# Tuning a nanobody against BetI

The target is BetI from Nocardia, a transcriptional regulator of the helix-turn-helix type. The nanobody is modelled against a helical site where hydrophobic side chains lie among charged ones, many of them acidic.

Target sequence: MGNREDLLAGARKAILERGLAKVTARDIASAAGVSLAAIGYHFGSKDRLIAEAVLEAMGTEIGDDFEAVIRAAAAGRTPAESLAPTVDGLLGILERNRDQLVLGMENGMAATRSPETQVIMADATDRACVELAATLRESFPDMAEEDASAVAKFYFTMFQGIAVLWLLAPATNLITGAEFARVFRALG

Starting nanobody: EVQLVESGGGLVQPGGSLTLSCAASGFDFSKLRVAWYRQAPGKKRELVAGISTGGRTNYADSVKGRFTISRDNAKNSVYLQMNSLRAEDTAVYYCAAWLFARMTYLVLVYWGQGTLVTVSS

The predicted pose of the binder on its target:
Amino acid sequence: MGNREDLLAGARKAILERGLAKVTARDIASAAGVSLAAIGYHFGSKDRLIAEAVLEAMGTEIGDDFEAVIRAAAAGRTPAESLAPTVDGLLGILERNRDQLVLGMENGMAATRSPETQVIMADATDRACVELAATLRESFPDMAEEDASAVAKFYFTMFQGIAVLWLLAPATNLITGAEFARVFRALG
Amino acid sequence: EVQLVESGGGLVQPGGSLTLSCAASGFDFSKLRVAWYRQAPGKKRELVAGISTGGRTNYADSVKGRFTISRDNAKNSVYLQMNSLRAEDTAVYYCAAWLFARMTYLVLVYWGQGTLVTVSS
Repeated sequence: MGNREDLLAGARKAILERGLAKVTARDIASAAGVSLAAIGYHFGSKDRLIAEAVLEAMGTEIGDDFEAVIRAAAAGRTPAESLAPTVDGLLGILERNRDQLVLGMENGMAATRSPETQVIMADATDRACVELAATLRESFPDMAEEDASAVAKFYFTMFQGIAVLWLLAPATNLITGAEFARVFRALG
Repeated sequence: EVQLVESGGGLVQPGGSLTLSCAASGFDFSKLRVAWYRQAPGKKRELVAGISTGGRTNYADSVKGRFTISRDNAKNSVYLQMNSLRAEDTAVYYCAAWLFARMTYLVLVYWGQGTLVTVSS
């Protein structure tokens, strides 16, 4: 029966159109092309369906793609040599993670008005940077802990700017790995 | 509906121990990042300990070596073992769980109602 899968797809569509705070059971049922009762039958509640749709929309978590880029860029390279291929790799994960990025931008704006959410967001971001630094040290065992932390924060921060710019102006010429290497020469 | 219920709080003497529990319902807890926060009167809520979906833990400096966070995904539960308790550990302890897509700020956050821990002679 396709109603369960239709509800998940409809919820994803409705959430992207309305936002997590405003989406209704009717929005989801309409987007899915099924009756309102199907939500109760397949998921028990709108809240359960939304949580499962968000999980499915995450697919491969973008953080896993990010770490995979770092590991691939590190293979057979020094940390300095890995910077350009890391940038190019991060550009390469934008399209398949578009839904997560869109939802994140919308959710991030709501967080600016919620001190309780900001507490979680700060802790979660700090933890993500710690995990990224650990990935860097696995790939580059001689890298000092302080250097890995700084590089992790740099990659995290740079990616946020790239992602926002790409979502808002997808036809723009985003910075490339080669241009990144050029920046050091120009500023150095 | 996703719900978190804390239990295990109570009155304990300095140097004593307590185990806090956080039971989740309405969602697969193994897919959530979970942390314990605490809030003393007149103070801001602060991180105590966290545990990732993969089981990696982190701790506030003030509790390292004394507190241990663990999860049991089969029971949809997370635990905080608190040893060598001090008066300054007195607070309401809150369980928080969230879905977080790293690198995007996509988060769904769930909070429990809190359980009081009092450390007093």

All structures and effects described here are computed predictions, and none has been measured. Numbering is sequential along each chain and follows no antibody scheme. Each mutant is built on and compared with the reference, the best design up to that point.

## The CDR3 loop

As a result of W98F, predicted affinity is essentially neither gained nor lost. Binder Trp98 rests against target Ile120, and phenylalanine does the same, so the smaller ring seems sufficient for this contact. The reference keeps tryptophan.

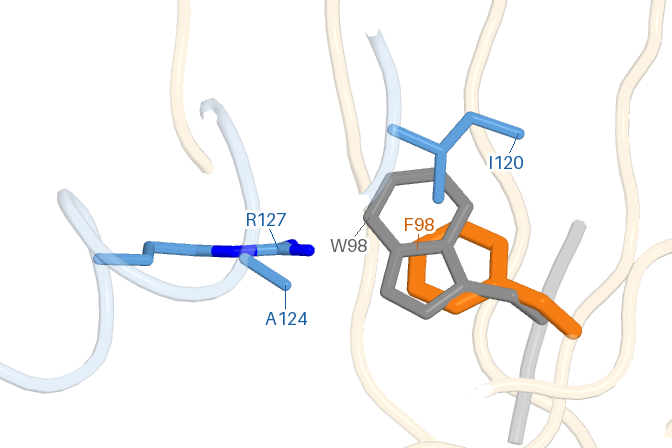
W98F beside target Ile120, Ala124 and Arg127, with the old side chain gray, the new one orange and target residues blue. In every panel, a dashed line is a polar contact in that particular model; the text goes by what most predictions agree on, which may be fewer bonds.

After L108G and Y110R together, predicted binding is tentatively reduced. In the reference, binder Leu108 packs against target Leu20 and Val54, while binder Tyr110 grazes target Ala51. The mutant cannot be placed reliably on the target. Losing leucine's hydrophobic surface is a plausible cause, though the arginine may contribute, and both changes are dropped.

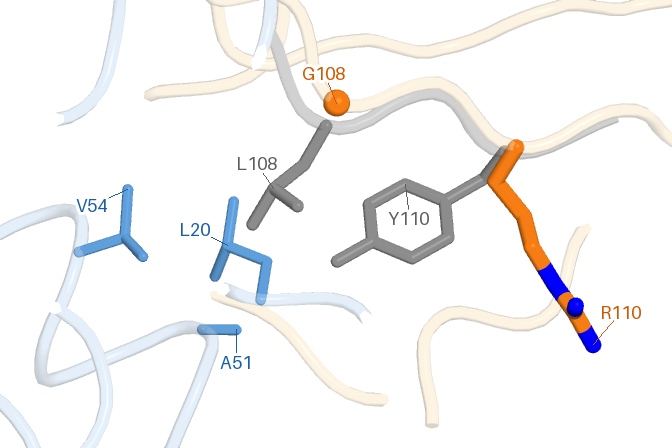
L108G and Y110R laid onto the reference pose, near target Leu20, Ala51 and Val54.

## CDR2 and CDR1

No appreciable effect on affinity is expected from S52H in CDR2. Binder Ser52 has no consistent partner, and the larger histidine only brushes target Glu131, probably too lightly to matter. Serine stays.

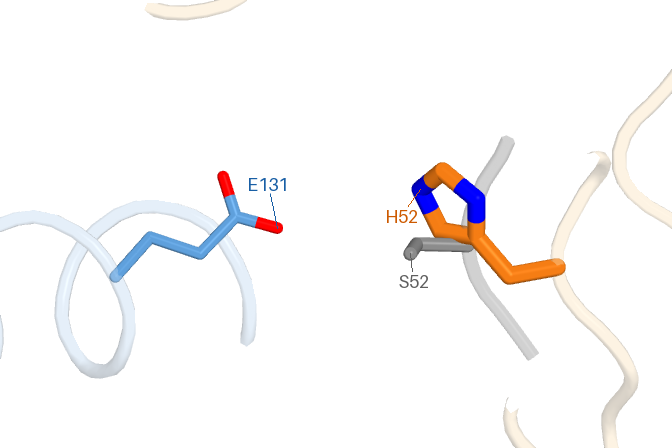
S52H near target Glu131.

In silico, G26A in CDR1 should leave affinity about where it is. A glancing contact with target Arg48 becomes a backbone hydrogen bond. Such a bond may merely replace one to water, and the change is not kept.

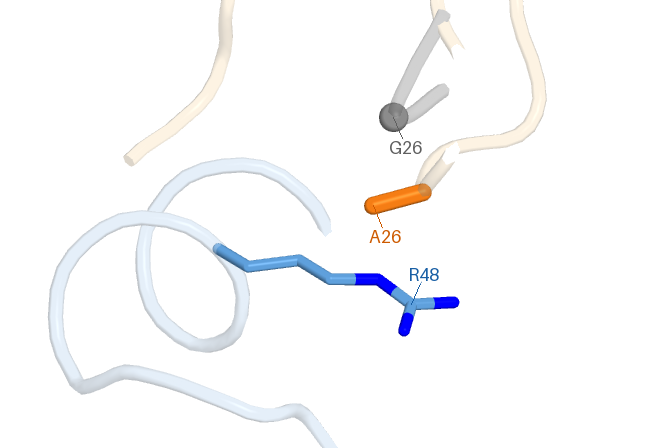
G26A near target Arg48.

## Backbone and side-chain contacts in CDR3 and CDR1

With V107I and Y110L in CDR3, predicted affinity is roughly maintained. Isoleucine preserves valine's backbone hydrogen bond to target Asn107 and its packing against target Met121, and also reaches target Ile120. Binder Leu110 gives up tyrosine's faint contact with target Ala51, while binder Gly26 gains a backbone bond to target Arg48. Neither change is carried forward.

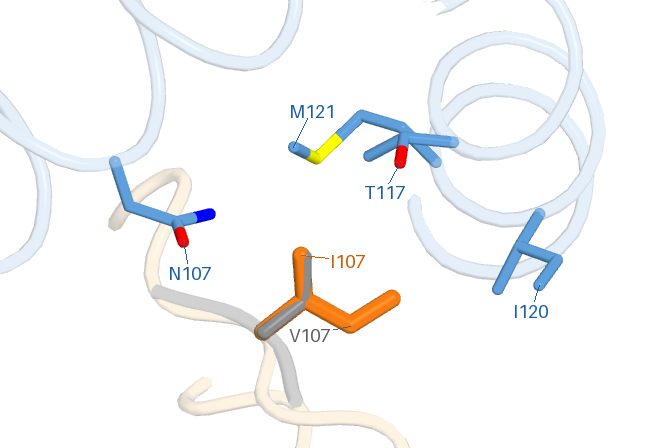
V107I among target Asn107, Thr117, Ile120 and Met121.

In the G26D mutant, the binder's modelled hold on the target is about the same. Like alanine, aspartate forms a backbone hydrogen bond to target Arg48, and no salt bridge appears despite the opposite charges. Binder Leu99 also picks up target Val54. Position 26 seems indifferent to these side chains, and glycine remains.

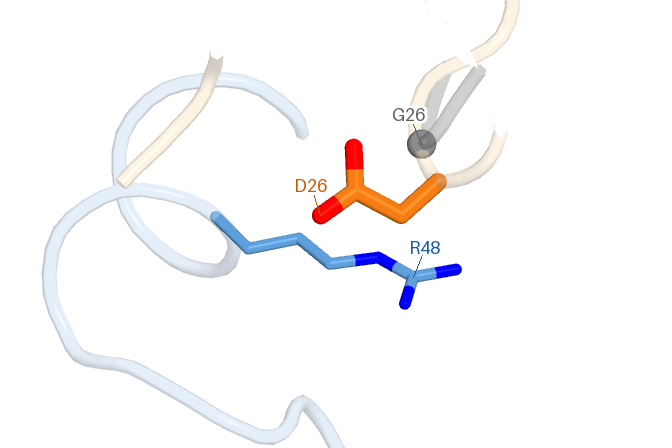
G26D near target Arg48.

The expected effect of F100Y on affinity is beneficial. Binder Phe100, in CDR3, lies against target Ala124, and tyrosine extends the contact to target Ala128, one helical turn along. Alanines leave room for a ring to approach a helix closely, which may suit the longer side chain. Elsewhere, binder Phe27 meets target Glu52, and binder Arg102 loses its salt bridge to target Glu61. This mutant becomes the reference.

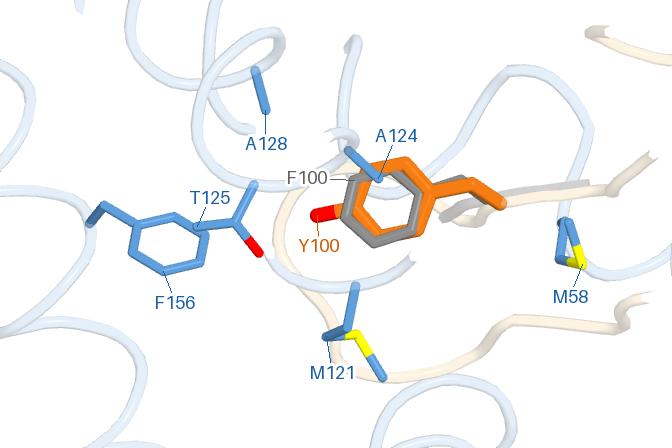
F100Y among target Met58, Met121, Ala124, Thr125, Ala128 and Phe156.

As a result of L32Y in CDR1 and L108I in CDR3, predicted affinity rises greatly. The contacts do little to explain why. Neither residue at position 32 touches the target consistently, and isoleucine at 108 packs against target Ala51 just as leucine does in the reference. Binder Trp98 gains target Ala124, binder Phe27 leaves target Ala51 and Glu52, and binder Glu1 no longer sits near the like charge of target Asp47. The credit cannot be divided here, and both changes join Tyr100 in the reference.

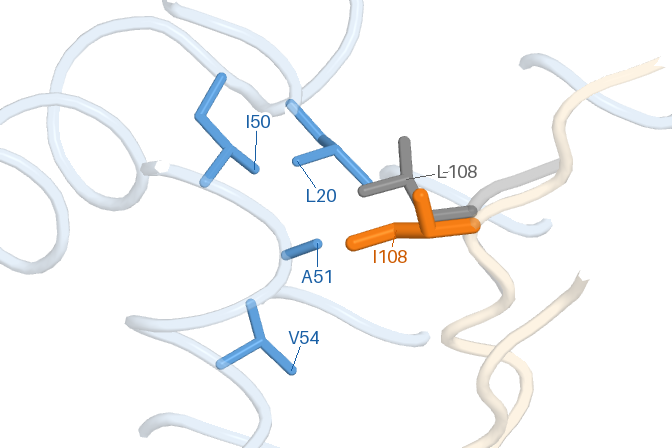
L108I beside target Leu20, Ile50, Ala51 and Val54.

## The middle of CDR3 and a CDR2 contact

After V107F and I108L, predicted binding is, tentatively, much reduced. Phenylalanine keeps valine's contacts with target Asn107 and Met121 and adds target Ile120 and Ala124. Leucine keeps target Ala51 and adds target Val54. However, binder Met103 loses target Leu132, and binder Leu106 loses target Asn107. The new side chains may unsettle their neighbours, so added contacts need not mean a better fit. The reference stands.

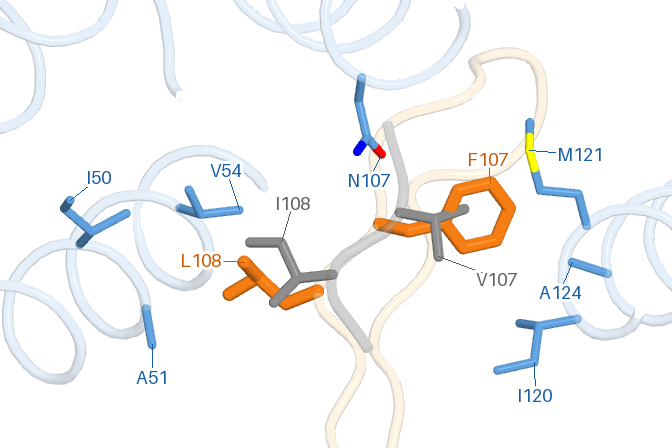
V107F and I108L with target Ile50, Ala51, Val54, Asn107, Ile120, Met121 and Ala124.

The expected effect of R102H with Y105I is strongly detrimental. Binder Arg102 forms salt bridges with target Asp64, Glu67 and Glu131. Histidine, shorter and mostly neutral, replaces these with only a hydrogen bond to target Glu131 and some packing. Binder Tyr105 lies against target Met121, Phe156 and Gln160, whereas isoleucine meets only target Gly104. Either loss could account for the decline, and neither change is kept.

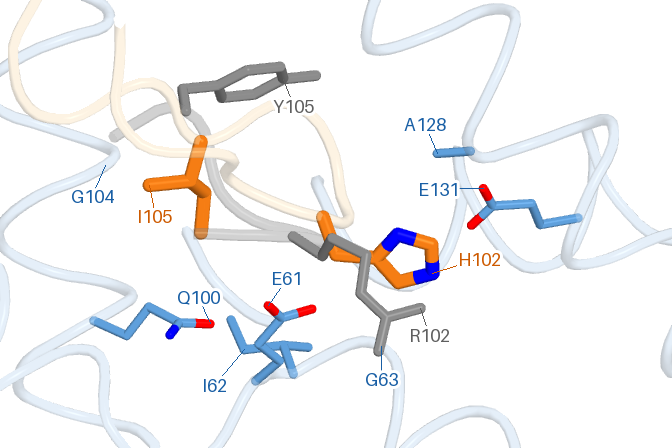
R102H and Y105I with target Glu61, Ile62, Gly63, Gln100, Gly104, Ala128 and Glu131.

With N58D in CDR2 and I108P in CDR3, predicted affinity worsens sharply. Aspartate turns a packing contact with target Arg127 into a salt bridge, and proline trades target Ala51 for Val54. The binder shifts, taking its Trp98 off target Asp123 and Ala124 and its Leu106 off target Leu103. Proline restricts the backbone and may distort the loop by more than a salt bridge can repay. Both changes are set aside.

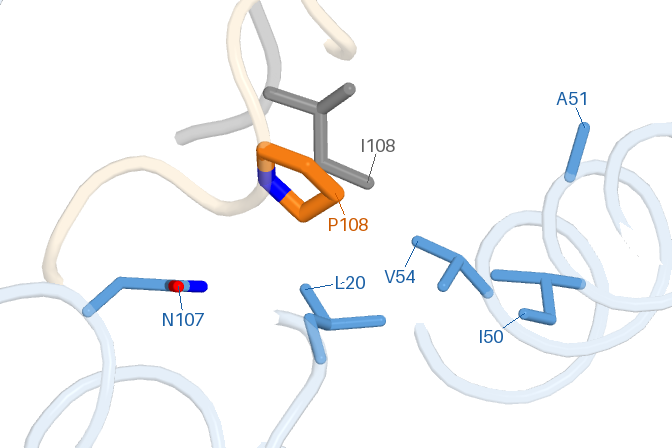
I108P with target Leu20, Ile50, Ala51, Val54 and Asn107.

## Aromatic positions in CDR1 and CDR3

In silico, Y32M should lower affinity greatly. Neither side chain has a steady target partner in this comparison, so direct contacts do not explain the result. Elsewhere, binder Ile108 moves from target Ala51 to Leu20, binder Trp98 loses target Asp123, and binder Met103 loses target Leu132. This single change shows that Tyr32 matters to the prediction, perhaps by helping to position CDR3, and tyrosine stays.

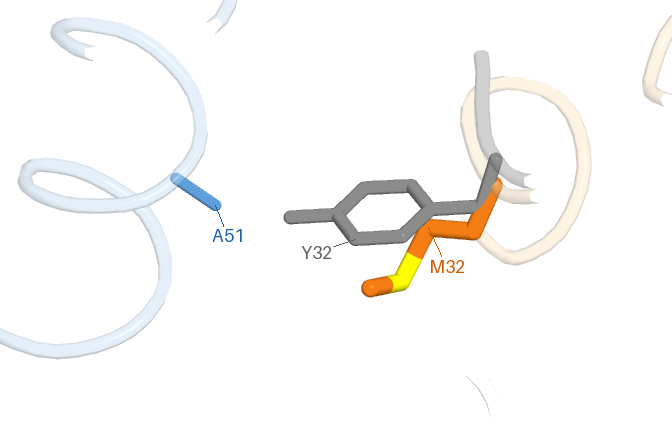
Y32M shown with target Ala51.

In the Y100L mutant, the binder's modelled hold is weaker. Leucine touches target Ala124 as tyrosine does, and binder Leu106 gains target Ala51, so no lost contact accounts for the drop. Since tyrosine outperforms both leucine and phenylalanine, a ring bearing a hydroxyl may fit this surface best of the three. The reference retains it.

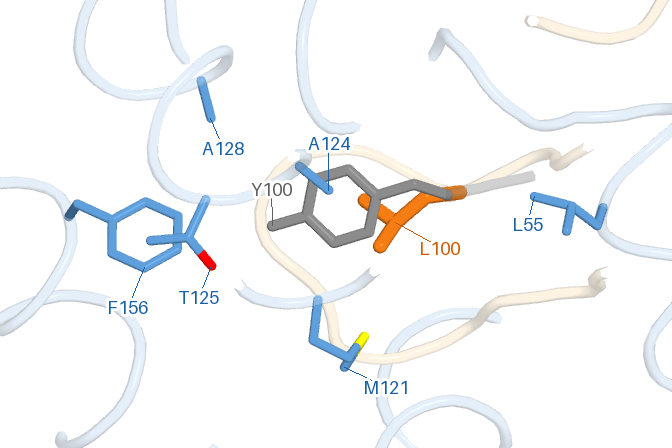
Y100L among target Leu55, Met121, Ala124, Thr125, Ala128 and Phe156.

## The C-terminal side of CDR3

As a result of V109A, predicted affinity is gained. Alanine preserves valine's packing against target Ile120 and adds a backbone hydrogen bond to target Arg48, although binder Met103 loses target Leu132. Removing the branched side chain may let the backbone settle nearer the arginine. This mutant becomes the reference.

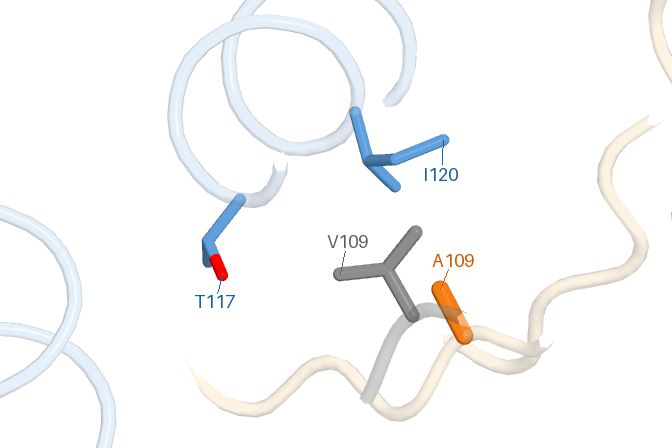
V109A beside target Thr117 and Ile120.

After L106Y and I108P, predicted binding is tentatively judged far weaker. In the reference, binder Leu106 nestles among target Leu55, Leu103 and Asn107, and binder Ile108 against target Arg48, Ala51, Glu52 and Leu55. The mutant yields no trustworthy bound arrangement, so its contacts are unknown. Tyrosine may be too bulky, proline may bend the loop, or both. Neither is adopted.

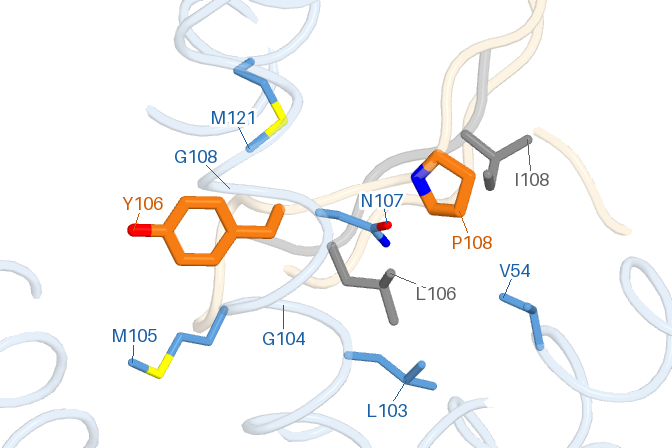
L106Y and I108P with target Val54, Leu103, Gly104, Met105, Asn107, Gly108 and Met121.

## The whole interface

The best design carries L32Y, F100Y, L108I and V109A. It is predicted to bind far better than the start, and its interface is modelled with confidence.

Final nanobody: EVQLVESGGGLVQPGGSLTLSCAASGFDFSKYRVAWYRQAPGKKRELVAGISTGGRTNYADSVKGRFTISRDNAKNSVYLQMNSLRAEDTAVYYCAAWLYARMTYLVIAYWGQGTLVTVSS

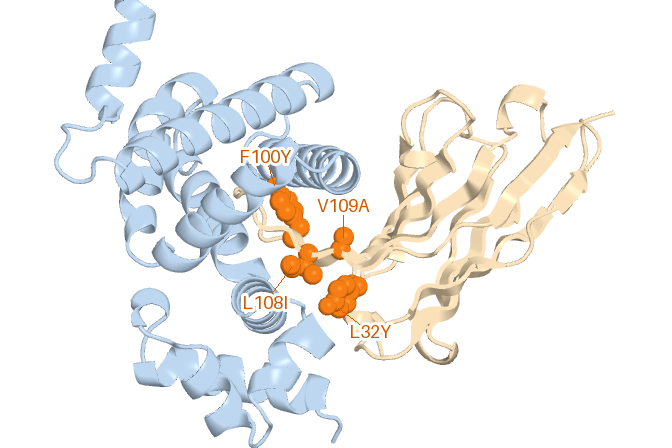
The final complex, with the target pale blue, the binder pale orange and side chains that differ from the start as orange spheres.

The predictions favor a binder that lays a largely hydrophobic CDR3 across the BetI helices. Binder Met103 reaches target Phe66, Phe156 and Phe159, while binder Trp98, Tyr100 and Tyr105 cover the helix running from target Ile120 to Ala128. A long, positive side chain at binder position 102 complements target Asp64, Glu67 and Glu131.

Single changes support tyrosine at binder position 100, a small alanine at 109, and tyrosine at 32, which in the final model hydrogen bonds to target Glu52 and Glu56. The case for binder Arg102, Tyr105 and the aliphatic run of Leu106, Val107 and Ile108 is less direct, resting on contacts and paired changes. Binder positions 26, 52 and 98 tolerate the replacements tried.

The predictions disfavor methionine at 32 and leucine at 100. They also count against combinations that put glycine or proline at 108, place aromatic rings at 106 or 107, or remove both the charge at 102 and the ring at 105.